A nanobody against a bacterial DUF86 domain-containing protein

The starting design is a nanobody of 113 residues that sits against a largely helical surface of a bacterial DUF86 domain-containing protein, making most of its contacts through CDR2. All structures here are predictions, and every binding outcome is inferred from them, not measured. Residues are numbered sequentially along each chain, not by an antibody scheme.

Target sequence: MSIRHDRDLLEDIISSIEKIESYCEELNYSEFLNDSKTQDAIIRNKEIIGEAVSRVSIELKDNHPEIPWNNIKGTRNRLIHDYSGVNLDILWNIVKDDLPDLYLKITKIK

Starting nanobody: EVQLVESGGGVVQPGGSLRLSCVASRIDVSDRIMAWYRQTPGNQRDWLATIYLTGFLNYADSVKGRFTVSRDNAKNTVYLQMNSLRPEDTALYYCRDKTSNYWGQGTLVTVSS

The binder's Tyr52, Thr54, Phe56 and Asn58 together cover the target's Glu18, Glu21 and Ser22. One helical turn further on, target Glu25 takes hydrogen bonds from binder Trp47, Thr50 and Tyr52 and forms a salt bridge with binder Lys98. On a second helix, the target's Tyr103, Leu104 and Thr107 form a patch that meets the binder's Ile33, Leu53 and Thr99.

The first variant has tyrosine in place of Thr54, which rests against target Glu18 and hydrogen-bonds to it through both side chain and backbone. Predicted binding is greatly reduced. The nanobody can no longer be placed reliably, perhaps because a large ring cannot reproduce threonine's close polar fit. The starting design remains the running best.

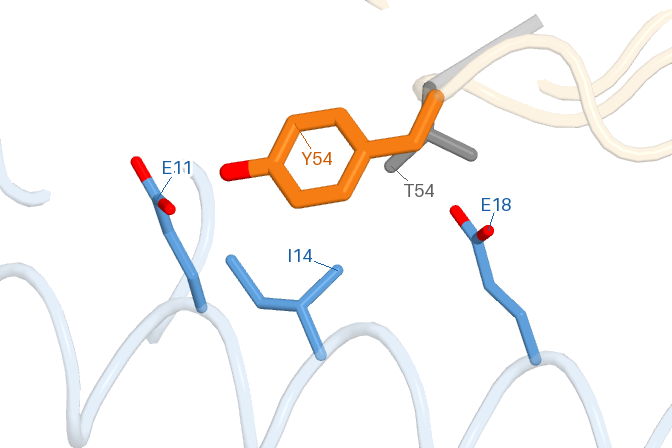
Binder Thr54 (gray) and its replacement, tyrosine (orange), with target Glu11, Ile14 and Glu18 (blue). These views use one predicted model apiece and draw its polar contacts as dashes; the description keeps to bonds found in a majority of the models.

Next comes isoleucine in place of Leu53, which touches target Tyr103 and Thr107 and makes a backbone hydrogen bond to Tyr103. Computed binding goes up, and this variant becomes the running best. Ile53 keeps both interactions with Tyr103, although the Thr107 contact is lost, as is the bond from binder Trp47 to target Glu25. The contacts do not explain the gain; the β-branched side chain may steady the loop.

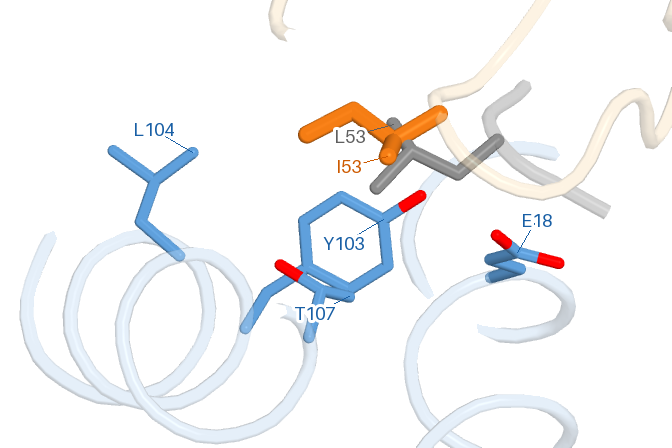
Isoleucine in place of Leu53, with target Tyr103, Leu104 and Thr107.

Arginine is then tried in place of Tyr52, whose ring lies across target Glu18 and Glu21 while its hydroxyl bonds to Glu25. Computed binding goes down sharply. No dependable arrangement of the complex emerges, which suggests that a positive charge cannot substitute for tyrosine's shape and hydroxyl, even among glutamates.

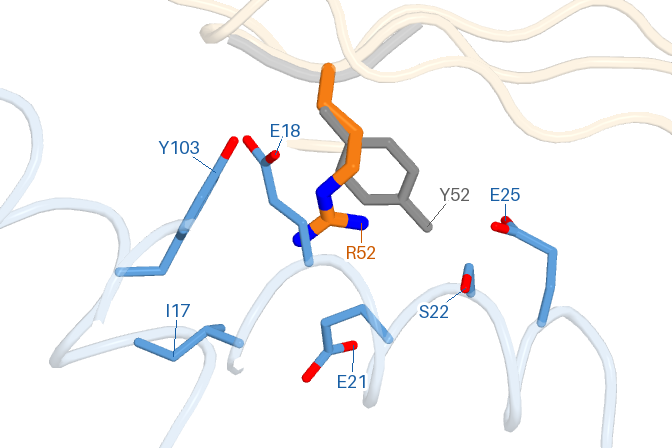
Arginine in place of Tyr52, overlaid on the earlier design's pose, with target Glu18, Glu21 and Glu25.

In CDR3, a variant puts glutamate in place of Lys98, the salt-bridge partner of target Glu25. Predicted binding is reduced. Glu98 finds no lasting partner, and among other shifts binder Asp61 comes close to the similarly charged target Glu26. Exchanging attraction for repulsion at an acidic patch is the likely cost.

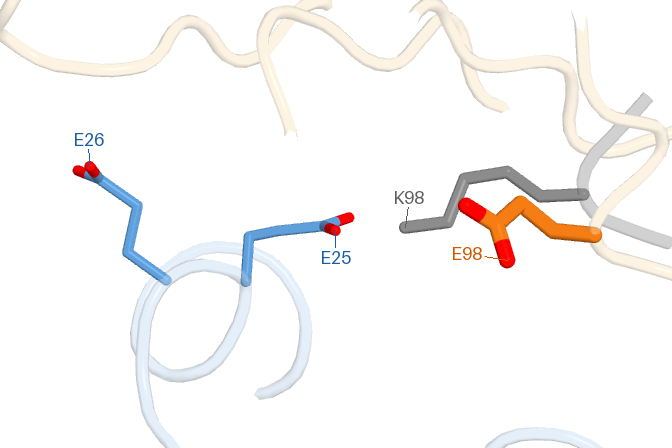
Glutamate in place of Lys98, with target Glu25 and Glu26.

Another variant carries tryptophan in place of Phe56, which leans on target Glu18 and Ser22. Computed binding goes down. Trp56 reaches the same residues, while binder Tyr37 loses the hydrogen bond and packing it has with target Glu26 in the running best. The larger ring apparently adds bulk without finding a new partner.

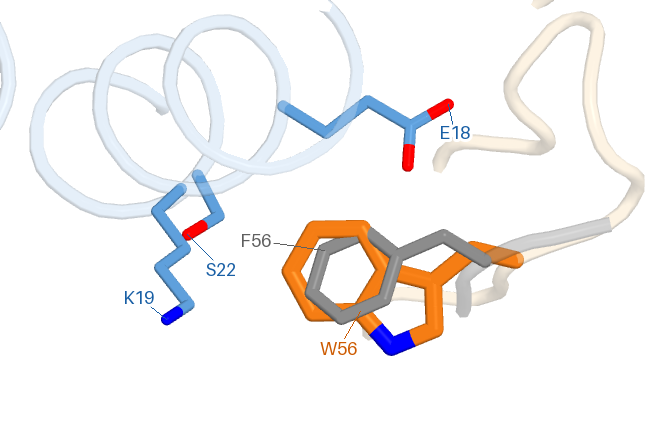
Tryptophan in place of Phe56, with target Glu18, Lys19 and Ser22.

Threonine in place of Ile53 alters a residue that meets target Tyr103 through packing and a backbone hydrogen bond. The result is a large reduction in predicted binding. Thr53 still touches Tyr103 and forms hydrogen bonds with it and with target Glu18. Since threonine is also β-branched, the position probably needs nonpolar bulk that polar bonds cannot replace.

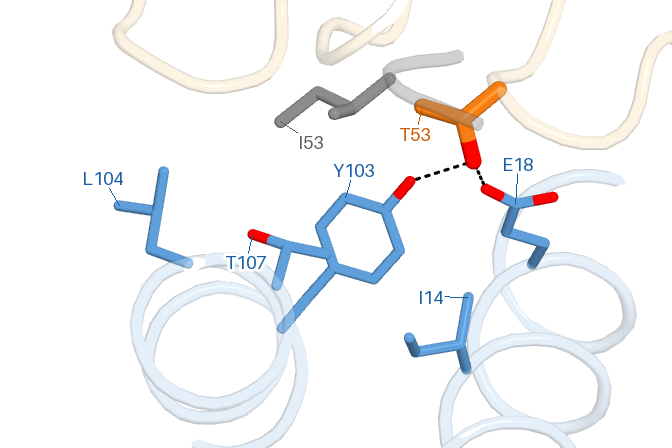
Threonine in place of Ile53, with target Glu18, Tyr103 and Thr107.

With serine in place of Phe56, the ring over target Glu18 and Ser22 gives way to a small polar group. Predicted binding is reduced. Ser56 only grazes Glu18, and binder Thr50 and Tyr52 lose their bonds to target Glu25, although binder Lys98 gains a salt bridge to target Glu21. The ring may help to seat its CDR2 neighbors.

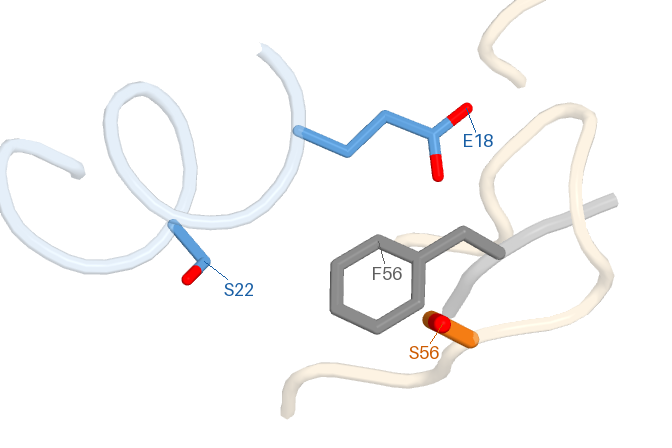
Serine in place of Phe56, with target Glu18 and Ser22.

The following variant has asparagine in place of Tyr52, the residue spanning target Glu18, Glu21 and Glu25. Computed binding goes down steeply, and the nanobody's position becomes uncertain. Asparagine can donate hydrogen bonds, but is presumably too short to cover the helix and reach Glu25.

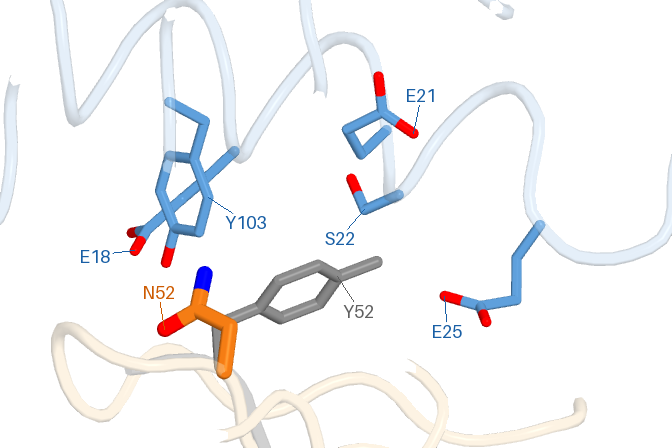
Asparagine in place of Tyr52, overlaid on the earlier design's pose, with target Glu18, Glu21 and Glu25.

Tyrosine is next put in place of Asn58, which touches target Ser22 and hydrogen-bonds to its backbone and to Glu25. Predicted binding is essentially unchanged, and the mutation is not kept. Tyr58 lies against both residues without those bonds, so packing may compensate for them. Binder Tyr37 again leaves target Glu26, suggesting that this contact matters little.

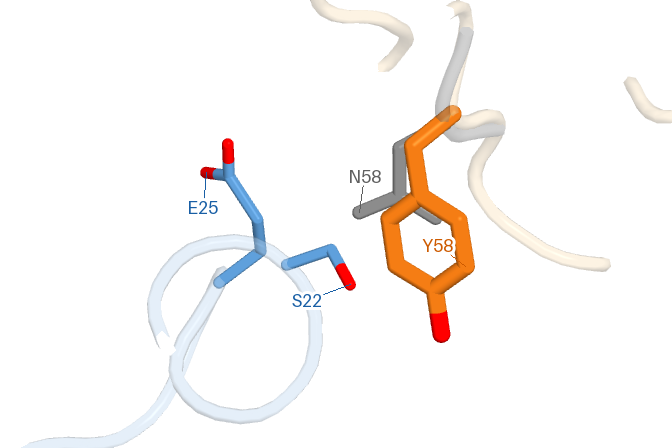
Tyrosine in place of Asn58, with target Ser22 and Glu25.

A double variant combines histidine in place of Thr54, which bonds to target Glu18, with isoleucine in place of Asn58, which bonds to target Ser22 and Glu25. Together they greatly reduce predicted binding. The modelled complex is too uncertain to assign contacts. Losing polar anchors at both sites may be responsible, but the two effects cannot be separated.

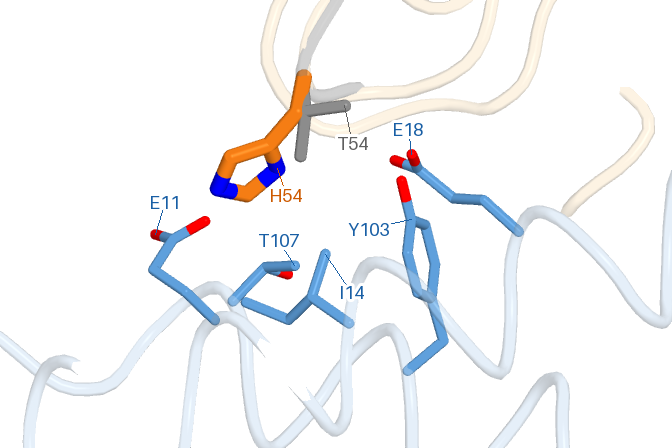
Histidine in place of Thr54, with target Glu11, Ile14, Glu18 and Tyr103.

A single mutation follows, asparagine in place of Thr54, whose side chain touches and bonds to target Glu18. Computed binding goes down by a wide margin. Asn54 bonds to target Glu11 and touches Ile14, while its backbone bonds to Glu18 and Tyr103. These additions seem a poor exchange for threonine's compact side-chain fit against Glu18.

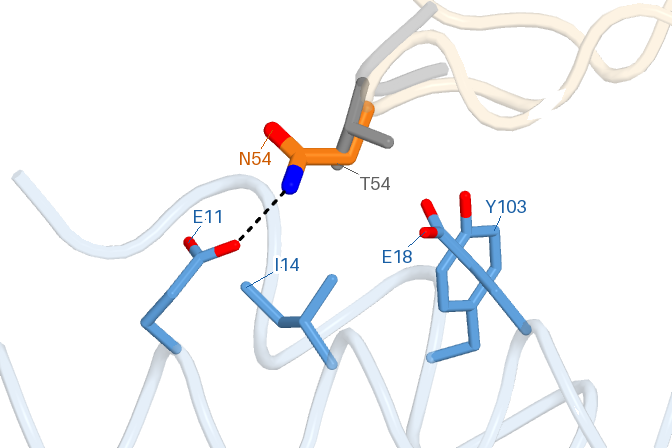
Asparagine in place of Thr54, with target Glu11, Ile14, Glu18 and Tyr103.

Isoleucine in place of Phe56 puts a branched chain where the ring meets target Glu18 and Ser22. This reduces predicted binding. Ile56 touches target Glu18 and Lys19, binder Thr54 picks up target Ile14 and Ser15, and the backbone bond of binder Ile53 switches from target Tyr103 to Glu18. Phenylalanine's size and flatness appear to position the loop better than hydrophobicity alone can.

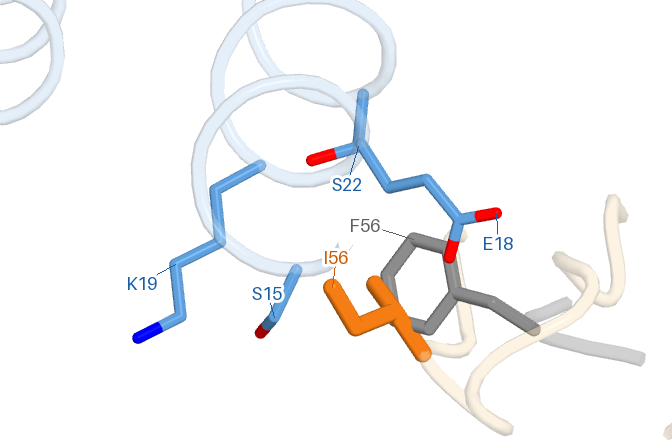
Isoleucine in place of Phe56, with target Ser15, Glu18, Lys19 and Ser22.

Back in CDR3, isoleucine is tried in place of Thr99, which in the running best only brushes target Leu104. Predicted binding is improved, and Ile99 joins Ile53 in the running best. The new side chain settles against target Pro100 and Leu104, and binder Tyr52 gains contact with target Tyr103. Fuller burial of this nonpolar patch is the probable benefit, which comes despite binder Tyr37 parting from target Glu26.

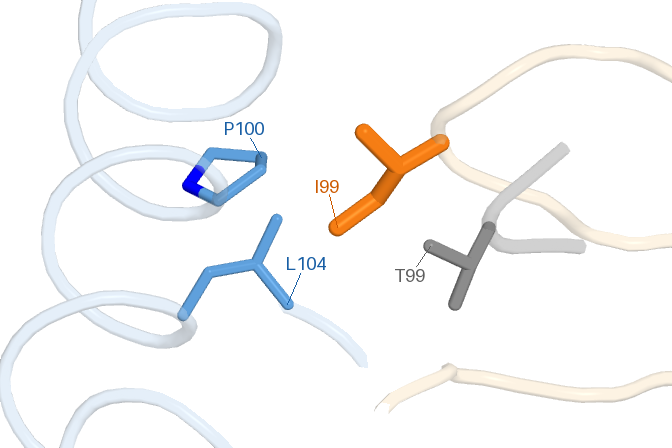
Isoleucine in place of Thr99, with target Pro100 and Leu104.

Leucine then goes in place of Tyr52, which now touches target Glu18, Glu21 and Tyr103 and bonds to Glu25 and the Ser22 backbone. Predicted binding is much reduced. Leu52 preserves the packing but cannot make the hydrogen bonds, pointing to the hydroxyl, held out on a rigid ring, as an important part of tyrosine's contribution.

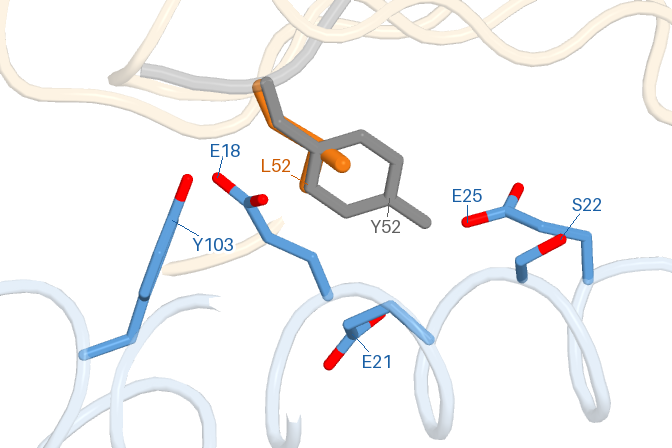
Leucine in place of Tyr52, with target Glu18, Glu21, Ser22, Glu25 and Tyr103.

Another variant pairs leucine in place of Tyr52 with glutamine in place of Thr50, changing two residues that hydrogen-bond to target Glu25. Computed binding goes far down, and no convincing placement is found. Glutamine evidently does not compensate for the leucine, though its own effect is not isolated.

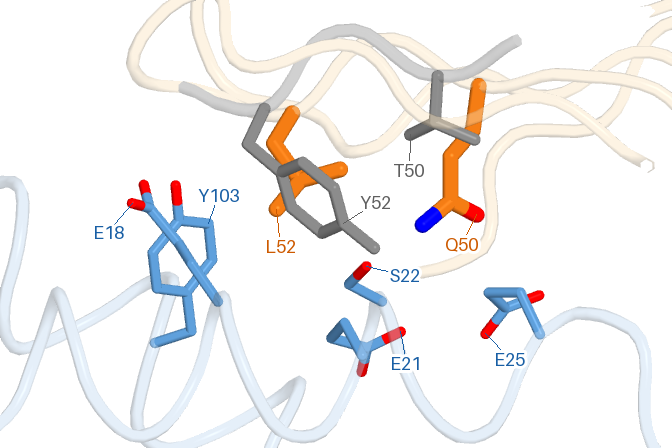
Leucine in place of Tyr52 and glutamine in place of Thr50, with target Glu21, Ser22 and Glu25.

Serine in place of Asn58 is combined with lysine in place of Arg96. Asn58 lies against target Ser22 and bonds to its backbone, whereas Arg96, in CDR3, has no persistent target contact. Computed binding goes up, and both mutations enter the running best. Ser58 just skims target Ser22 and Glu25, and Lys96 has no stable partner on the target. The contacts leave the gain unexplained, and neither mutation can be credited alone.

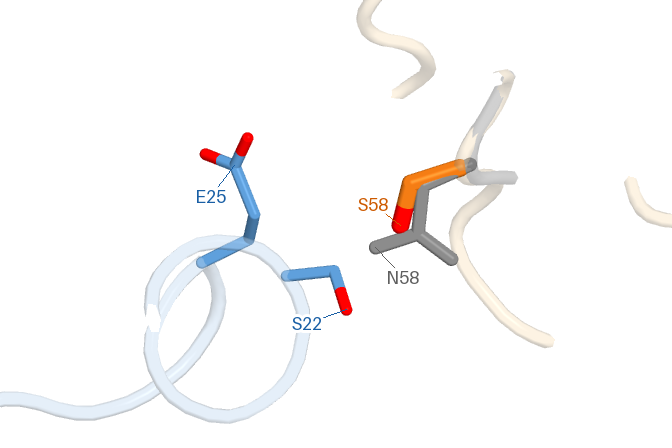
Serine in place of Asn58, with target Ser22 and Glu25.

In CDR1, tryptophan is put in place of Ile33, which rests on target Tyr103. Predicted binding is sharply reduced. Trp33 extends to target Glu21 and Pro100 as well, but binder Tyr52 loses contact with Tyr103 and binder Ile99 with Pro100. The bulky ring seems to gain its contacts by displacing its neighbors.

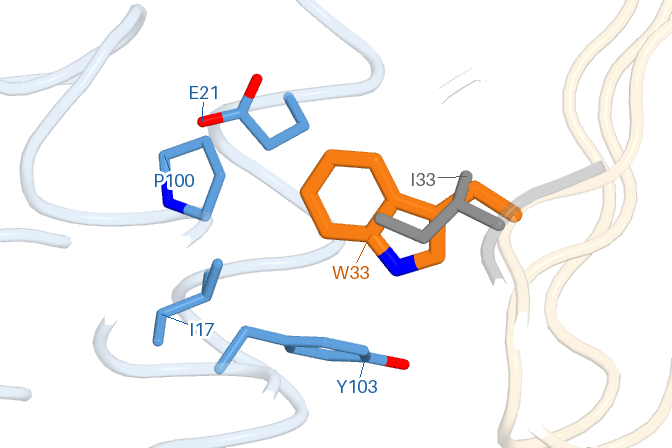
Tryptophan in place of Ile33, with target Glu21, Pro100 and Tyr103.

The best design overall carries isoleucine in place of both Leu53 and Thr99, serine in place of Asn58 and lysine in place of Arg96. Its predicted binding is greatly improved over the start, and its interface is modelled with confidence.

Final nanobody: EVQLVESGGGVVQPGGSLRLSCVASRIDVSDRIMAWYRQTPGNQRDWLATIYITGFLSYADSVKGRFTVSRDNAKNTVYLQMNSLRPEDTALYYCKDKISNYWGQGTLVTVSS

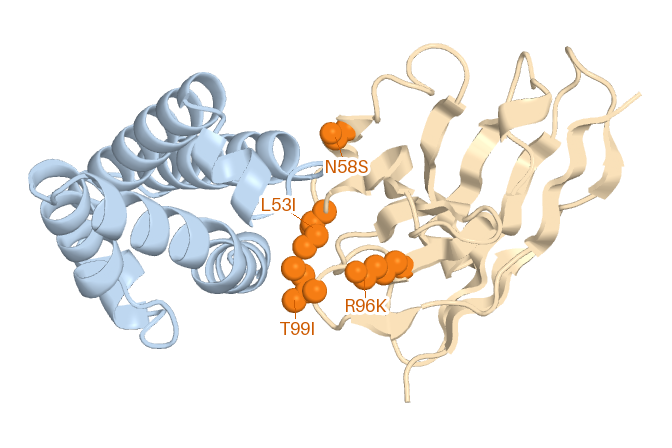
The whole final complex, with the target pale blue, the binder pale orange and side chains that differ from the start as orange spheres.

The predictions favor a binder that joins precise polar contacts along the target's acidic helix to compact nonpolar packing on the second helix. On the acidic side, binder position 52 calls for tyrosine, with its ring over target Glu18 and Glu21 and its hydroxyl at Glu25. That glutamate also takes a hydrogen bond from binder Thr50 and a salt bridge from binder Lys98. Target Glu18 is best served by a small hydrogen-bonding threonine at binder position 54 and a phenylalanine at 56. On the nonpolar side, isoleucines at binder positions 33, 53 and 99 suit the patch formed by target Pro100, Tyr103, Leu104 and Thr107. Binder position 58 is more permissive, accepting tyrosine, or serine alongside Lys96.

Among the mutations tried, the predictions disfavor replacing Tyr52, Thr54 or Phe56, a negative charge at 98, a polar residue at 53 and a bulky ring at 33. Extra contacts alone are a poor guide, since several variants gain them while predicted binding falls.